Mutating a nanobody against a RelE/ParE family toxin

The target is a type II toxin-antitoxin system RelE/ParE family toxin from Pseudomonadota.

Target sequence: MPHQVKFTPRAERHLRDLQHYIAAEAGPQTAGRYIERVIDYCLRLETFPLRGTQRDDLRAGLRVLGFERRVAIAFSVEDAVVVVHGIFYGGQDFERLWRDKS

Starting nanobody, numbered sequentially rather than by an antibody scheme: QVQLQESGGGLVQPGGSLRLSCAASGRDYAVDILGWFRQAPGKGREFVASILVLLDKTDYTDSVKGRFTISRDNAKNTMYLQMNNLKPEDTATYYCARGQYRRSRRPPESYDHWGQGTQVTVSS

This is the structural model for those sequences.
Amino acid sequence: MPHQVKFTPRAERHLRDLQHYIAAEAGPQTAGRYIERVIDYCLRLETFPLRGTQRDDLRAGLRVLGFERRVAIAFSVEDAVVVVHGIFYGGQDFERLWRDKS
Amino acid sequence: QVQLQESGGGLVQPGGSLRLSCAASGRDYAVDILGWFRQAPGKGREFVASILVLLDKTDYTDSVKGRFTISRDNAKNTMYLQMNNLKPEDTATYYCARGQYRRSRRPPESYDHWGQGTQVTVSS
């Protein structure tokens, strides 16, 4: 069975924040298309979940995968479920953004 | 286990309106897709409308565009289908469905949970 991909409340907020940010910069249609591409990329983990760089130093079992050099996707593989913990835009100080609460 | 329950079906004359409701026992997640399908006797389930929860992005089959409107009330965990200017060819059992986002929101296979259906009959 392929893995099931789920998003935490934090990851869901990150997607909403990113959508709002891109909508302000480039309009709602561009934002919607970009967010759909991010979601679609995350869902590929259903088939190939053990991708990205292991970051057990930040959280046991954490992996981080890049999307278009602009987005970091933080996730873990827990049995038959891939849990996406966060979506971070900017591609710069991921560790600070990860540790930033909420 | 998520439970879905449709209501609001009935008999209506051509040109009339109905509003269908779909109550869910659990909350919607941002990546959920919610959909309406219909099935006439002797036919397969046909896509009617969908909404991607995160973006409130809607999709409609061509035959209902401009007449039907899908919407959500997050506080009540309820989705609606407002059906205006109903025609005899809209006669069917209507089902609500819920699944996780996929590139294609029209195939029934993209949806994991289904209601029992509510009958809509459009007749003089």

Nothing here is measured: the structures are predicted, and each effect on binding reflects how a computational model judges the interface.

The first mutant carries G99E in the nanobody's CDR3, and its predicted binding is weaker than that of the starting design. G99 has no steady contact with the toxin, yet with glutamate there the model cannot place the nanobody with confidence. The loop may need glycine's small size or flexibility. The starting design remains the incumbent, the best so far and the parent of the next mutant.

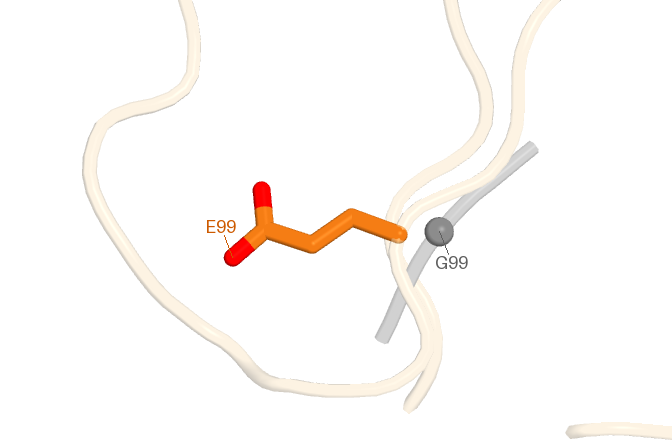
G99E, with the old residue in gray and the new in orange; target residues, blue in close-ups, are too distant to appear here. Only one of the repeated predictions is pictured each time, with dashes for its possible hydrogen bonds; a bond that most other predictions lack is treated as absent in the text.

Y29R in CDR1 and S104N in CDR3 together give stronger predicted binding. Y29 only grazes the toxin's E12, whereas R29 rests against it, a sensible place for a positive side chain. Position 104 has no steady contact before or after. Meanwhile the nanobody loses R27's salt bridge and A30's backbone hydrogen bond to target E12, and V31's contact with target I39, so the contacts do not readily explain the gain. Neither mutation can be credited alone, and both enter the incumbent.

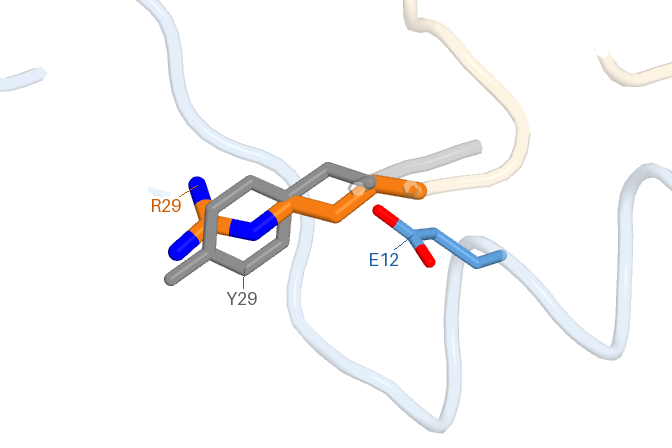
Y29R beside target E12.

With R29E and the CDR2 mutation L55F, predicted binding is much weaker. In the incumbent, R29 meets target E12 and L55 lies against target Q19, G32 and E36; the mutant has no reliable placement to compare. Repulsion between glutamates and crowding by the ring are both plausible, but this pair cannot separate them.

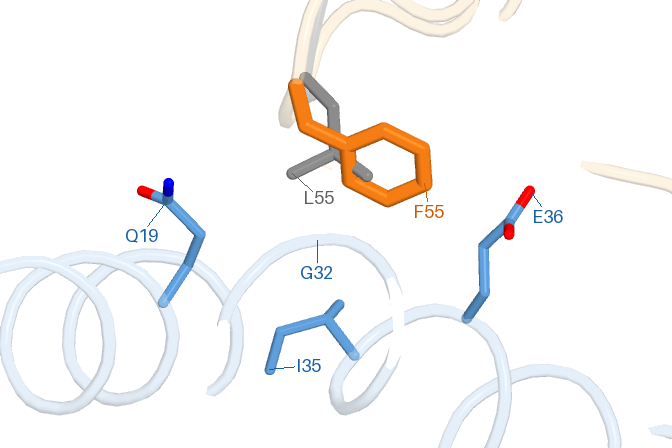
L55F with target Q19, G32, I35 and E36.

L54Y, also in CDR2, makes predicted binding much weaker on its own. L54 leans on the toxin's helical residue R16, and with tyrosine the docking becomes uncertain. A large ring with a polar tip probably fits poorly where a compact hydrocarbon sits.

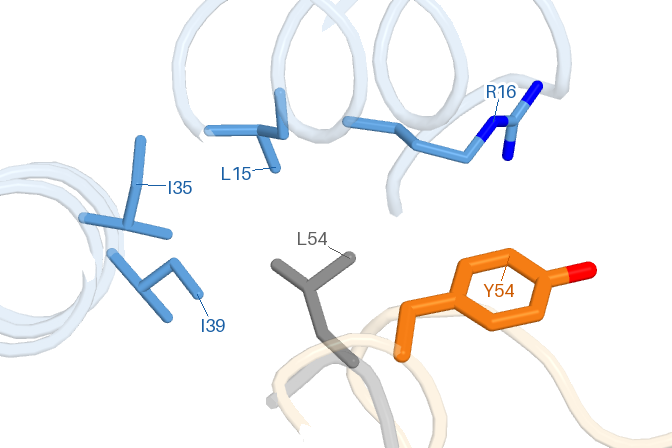
L54Y with target L15, R16, I35 and I39.

Predicted binding is weaker for K57L in CDR2. K57 lies along target E36 and forms a salt bridge with it. Leucine gives that up and touches target G32, which the nanobody's L55 no longer reaches. The lost charge pair is the likely cost, and the incumbent keeps its lysine.

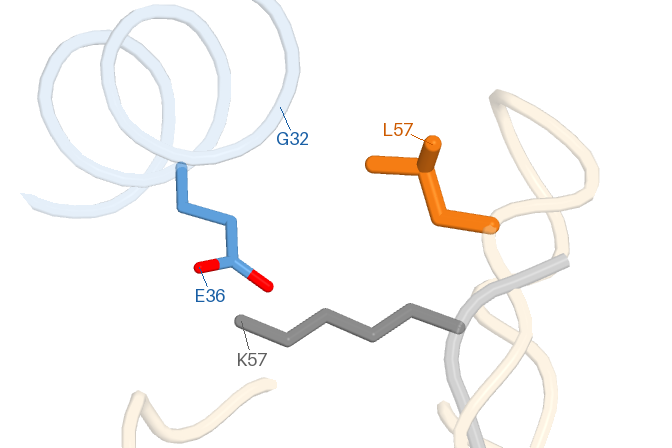
K57L with target G32 and E36.

The L54Q mutant comes out much weaker in predicted binding. Leucine's contact with target R16 gives way to a complex the model cannot settle. Glutamine is close to leucine in size, which suggests that polarity, as well as any excess bulk, is a liability at 54.

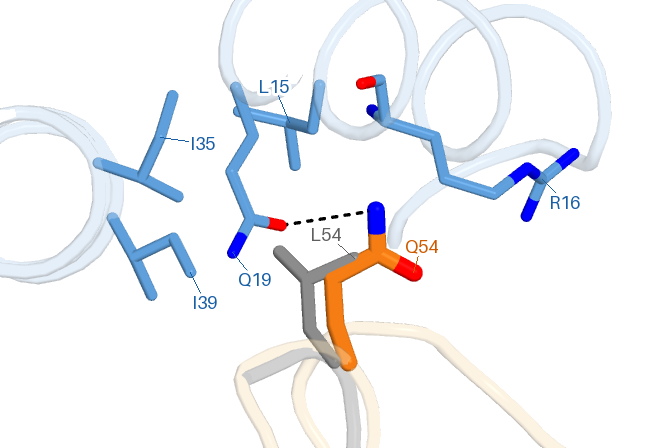
L54Q among target L15, R16, Q19, I35 and I39.

Combining L54F with R103P in CDR3 leaves predicted binding weaker. F54 extends beyond target R16 to L15, Q19 and I35, and adds a backbone hydrogen bond with R16. The nanobody also recovers A30's hydrogen bond to target E12 and V31's contact with target I39. Position 103 only skims target D40 as either residue. The richer contacts do not account for the result; proline may distort CDR3, or the ring may fit with strain.

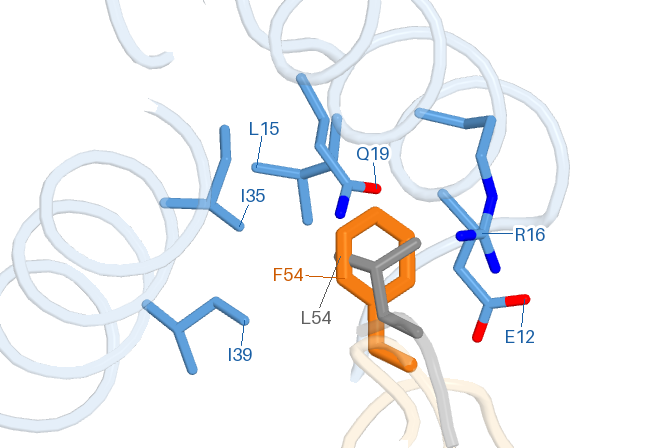
L54F among target E12, L15, R16, Q19, I35 and I39.

When L54F comes instead with R102Y in CDR3, predicted binding is again weaker. F54 covers target L15, R16, Q19 and I35, and A30 regains its hydrogen bond to target E12. However, L55 slips off target Q19 and G32, and K57 loses its packing against target E36. R102's salt bridge to target E46 also goes, with tyrosine merely brushing L43 and E46. Either the lost charge or a crowded CDR2 could be responsible.

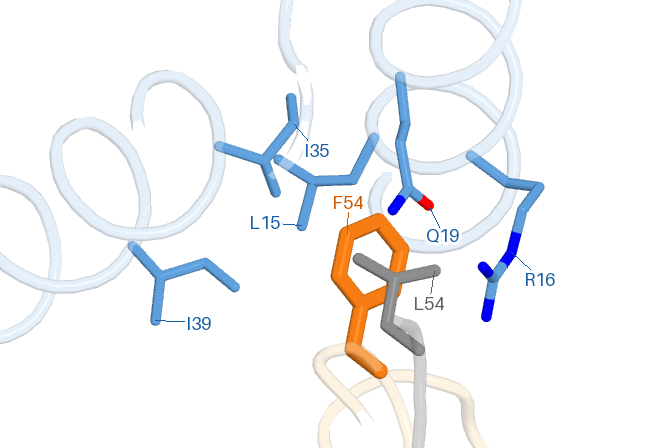
L54F with target L15, R16, Q19, I35 and I39.

The CDR3 pair Q100P and Y101R yields weaker predicted binding. Q100 hydrogen bonds to the backbone of V5 in a toxin strand, while proline, lacking a polar side chain, just brushes target Q4. Y101 hydrogen bonds to target E36 and rests on E36 and I39; arginine instead lies over I39 and L43 and pairs with D40. The nanobody's R103 gains contact with target L43, but R102 loses its bridge to E46. The new interactions apparently do not repay the old ones.

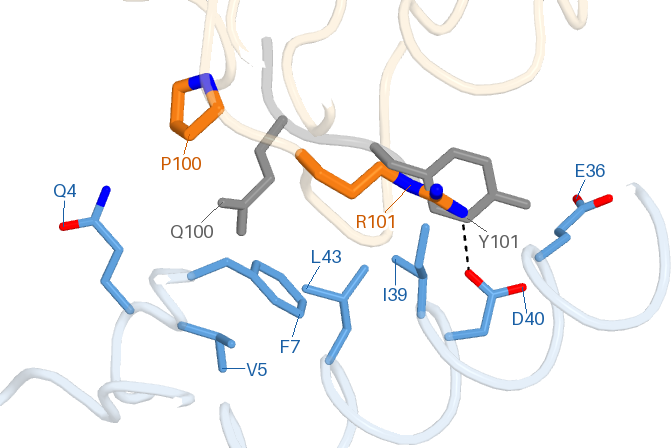
Q100P and Y101R with target Q4, V5, F7, E36, I39, D40 and L43.

Q100M leaves predicted binding essentially unchanged. The hydrogen bond to the target's V5 backbone is exchanged for nonpolar contact with V5 and F7. This strand seems to accept either kind of partner, and the incumbent retains glutamine.

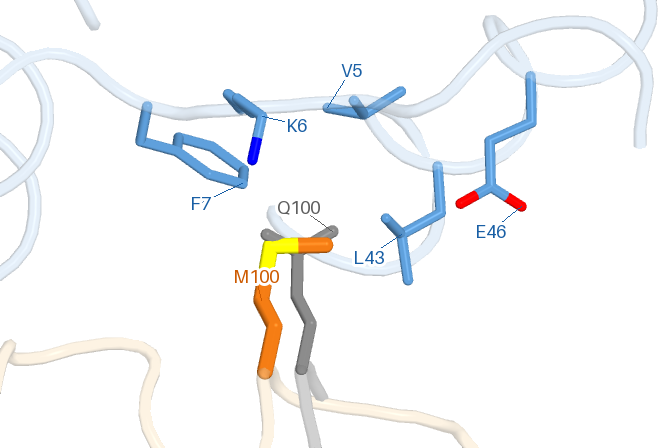
Q100M with target V5, K6, F7, L43 and E46.

For R29G, predicted binding is about the same. Arginine's contact with target E12 dwindles to almost nothing, so that contact probably contributes little, despite the complementary charges. R29 stays in the incumbent.

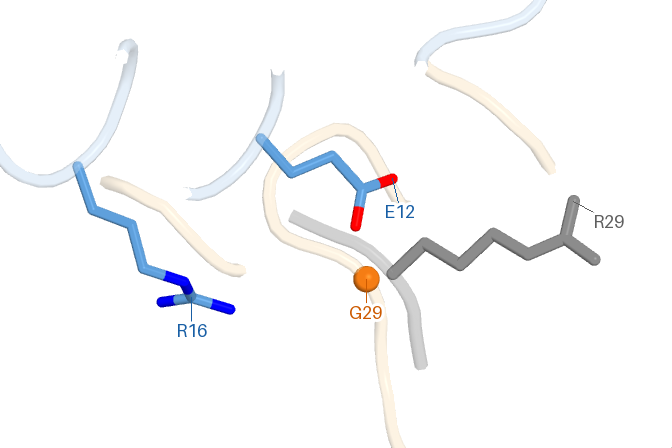
R29G with target E12 and R16.

A mutant with both L54Y and Q100E has much weaker predicted binding. The incumbent's contacts from these positions, to target R16 and the V5 backbone, cannot be followed because no dependable arrangement emerges. L54Y alone has a similar effect, so it is a sufficient explanation, and we learn little about glutamate at 100.

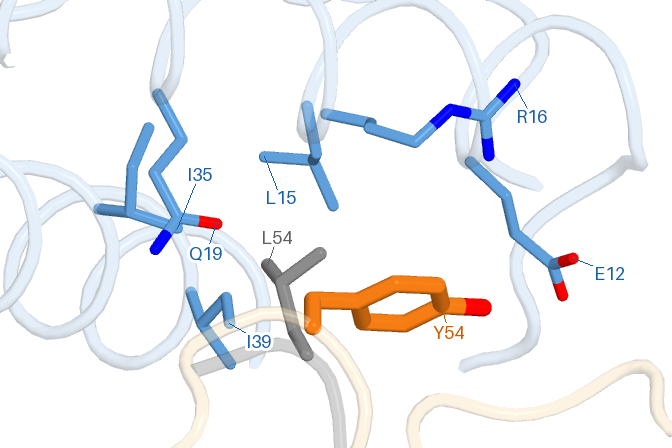
L54Y among target E12, L15, R16, Q19, I35 and I39.

R29K arrives with S110N in CDR3, and predicted binding is stronger. Lysine keeps the positive charge but makes less contact with target E12 than arginine does, and position 110 has no steady contact as serine or asparagine. The contacts offer no explanation, nor can we tell which mutation matters. This mutant becomes the incumbent.

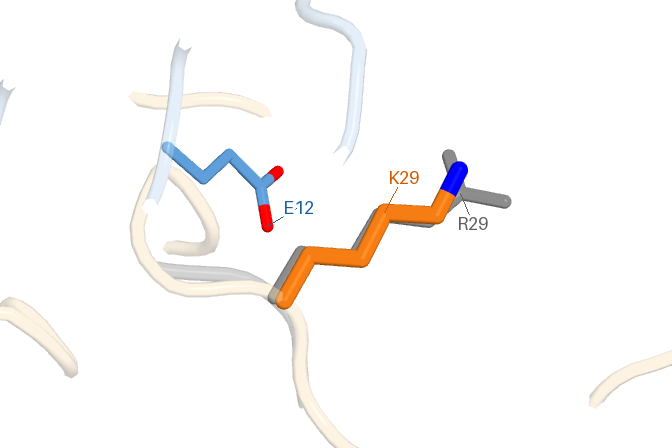
R29K beside target E12.

V31F in CDR1, together with K57V, makes predicted binding weaker. V31 touches target F7; phenylalanine reaches E12, L15 and I39 as well, while valine at 57 gives up the salt bridge to target E36. The nanobody shifts on the toxin. Its L54 gains contact with target L15 and a backbone hydrogen bond with R16, and its Y101 bonds to target D40, but L55 leaves target G32 and E36, and Q100 releases target V5. The ring may lever the nanobody out of position, though losing K57 could be enough.

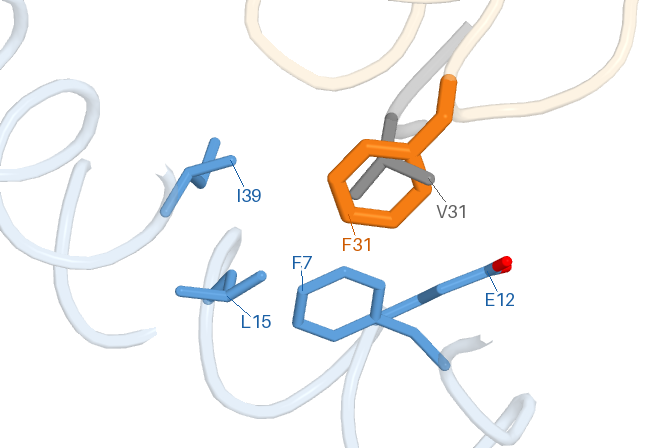
V31F with target F7, E12, L15 and I39.

Predicted binding is weaker with L55E and Y101V. E55 trades target Q19 for I35 and stays against G32 and E36, putting like charges together. Valine at 101 loses tyrosine's hold on target E36 and I39. Although L54 spreads onto target L15, Q19 and I35, the nanobody also loses A30's packing against target E12, Q100's bond to target V5 and R105's salt bridge to target E36. Either mutation could plausibly do harm.

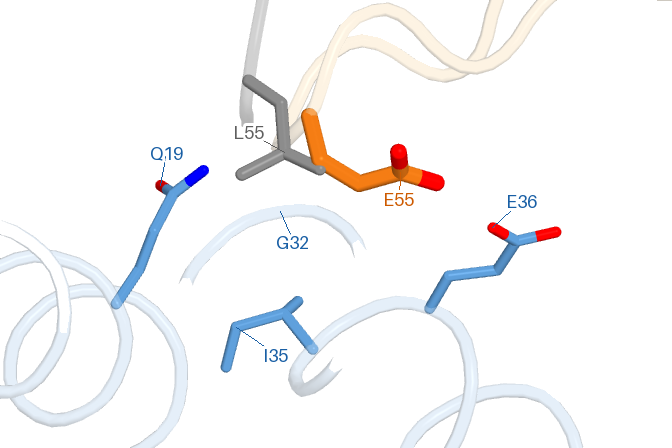
L55E with target Q19, G32, I35 and E36.

The single CDR2 mutation L52F gives much stronger predicted binding. Leucine scarcely reaches target E36, whereas phenylalanine settles against I39 on the same helix. The ring probably fills underused space over a hydrophobic side chain. That appears to outweigh the loss of K57's packing and Y101's hydrogen bond at target E36, and the K57 salt bridge survives. F52 joins the incumbent.

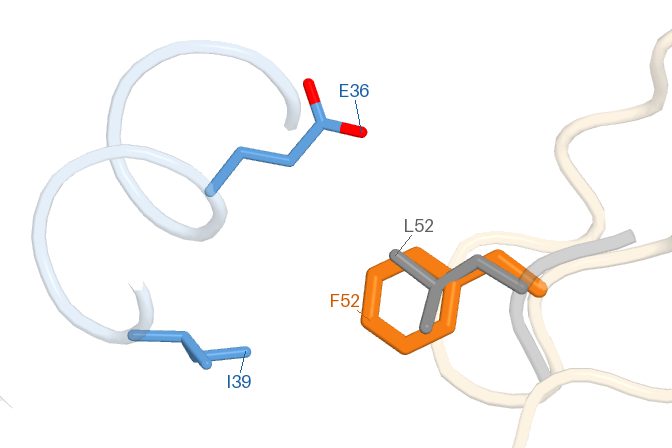
L52F with target E36 and I39.

With L55M and Y101F, predicted binding is weaker. Methionine meets the same target residues as leucine, Q19, G32 and E36, and phenylalanine keeps tyrosine's contacts with target E36 and I39. R102 even adds contact with target L43. These contacts leave the loss unexplained; leucine's branched shape or tyrosine's hydroxyl may matter.

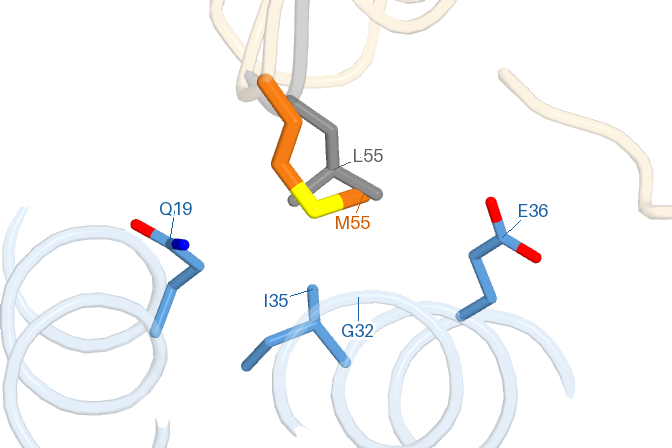
L55M with target Q19, G32, I35 and E36.

Taken alone, L55F makes predicted binding weaker. The ring keeps target Q19, G32 and E36 and adds I35, so a wider footprint is not necessarily a better fit. Leucine may simply match the helix surface around target G32 more closely, and it stays.

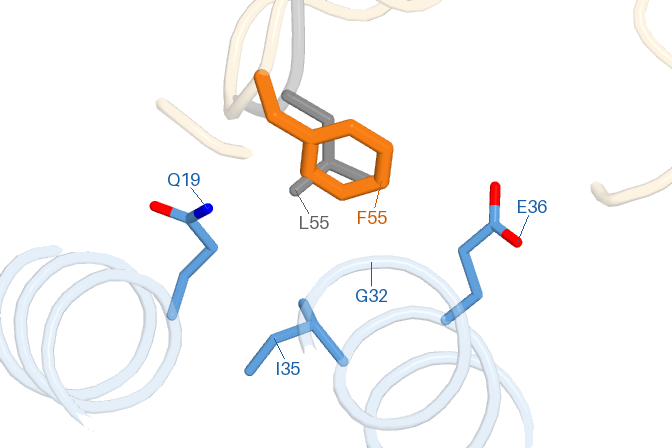
L55F beside target Q19, G32, I35 and E36.

The best design overall is the incumbent established by L52F. It differs from the start by Y29K, L52F, S104N and S110N, its predicted binding is much stronger, and its interface is modelled with confidence.

Final sequence: QVQLQESGGGLVQPGGSLRLSCAASGRDKAVDILGWFRQAPGKGREFVASIFVLLDKTDYTDSVKGRFTISRDNAKNTMYLQMNNLKPEDTATYYCARGQYRRNRRPPENYDHWGQGTQVTVSS

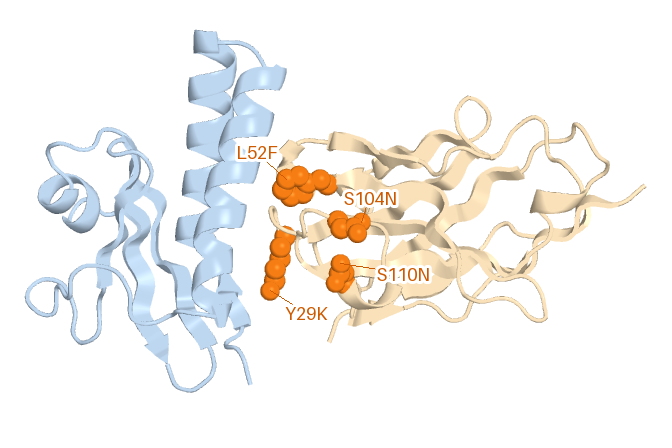
The final complex, with the target in pale blue, the nanobody in pale orange and the side chains that differ from the start as orange spheres.

For this toxin, the predictions favor a closely fitted hydrophobic CDR2 against the helices. Phenylalanine at 52, over target I39, is the one improvement traceable to a single mutation. Leucine is preferred at 54, against target R16, and at 55, against target Q19, G32 and E36. The nanobody's Y101 covers target E36 and I39, and its V31 meets target F7, though neither position is tested in isolation.

Around these contacts, the predictions favor positive side chains facing the toxin's acids: K57 and R105 pair with target E36, and R102 with target E46, the evidence being most direct for K57. A30 holds target E12 through a backbone hydrogen bond. Position 100 accepts glutamine or methionine beside the toxin's strand, and position 29 does about as well with glycine as with arginine. N104 and N110 come with improved mutants but have no demonstrated role at the interface.

The predictions argue against tyrosine or glutamine at 54, phenylalanine at 55, glutamate at 99 and the loss of lysine at 57. Mutants with a ring at 31 or 54, an acid at 29 or 55, or proline at 100 or 103 also fare worse, although accompanying mutations often blur the blame. Added bulk is favored at 52, where the original side chain falls short of the toxin, and disfavored at 54 and 55, where leucine already meets it.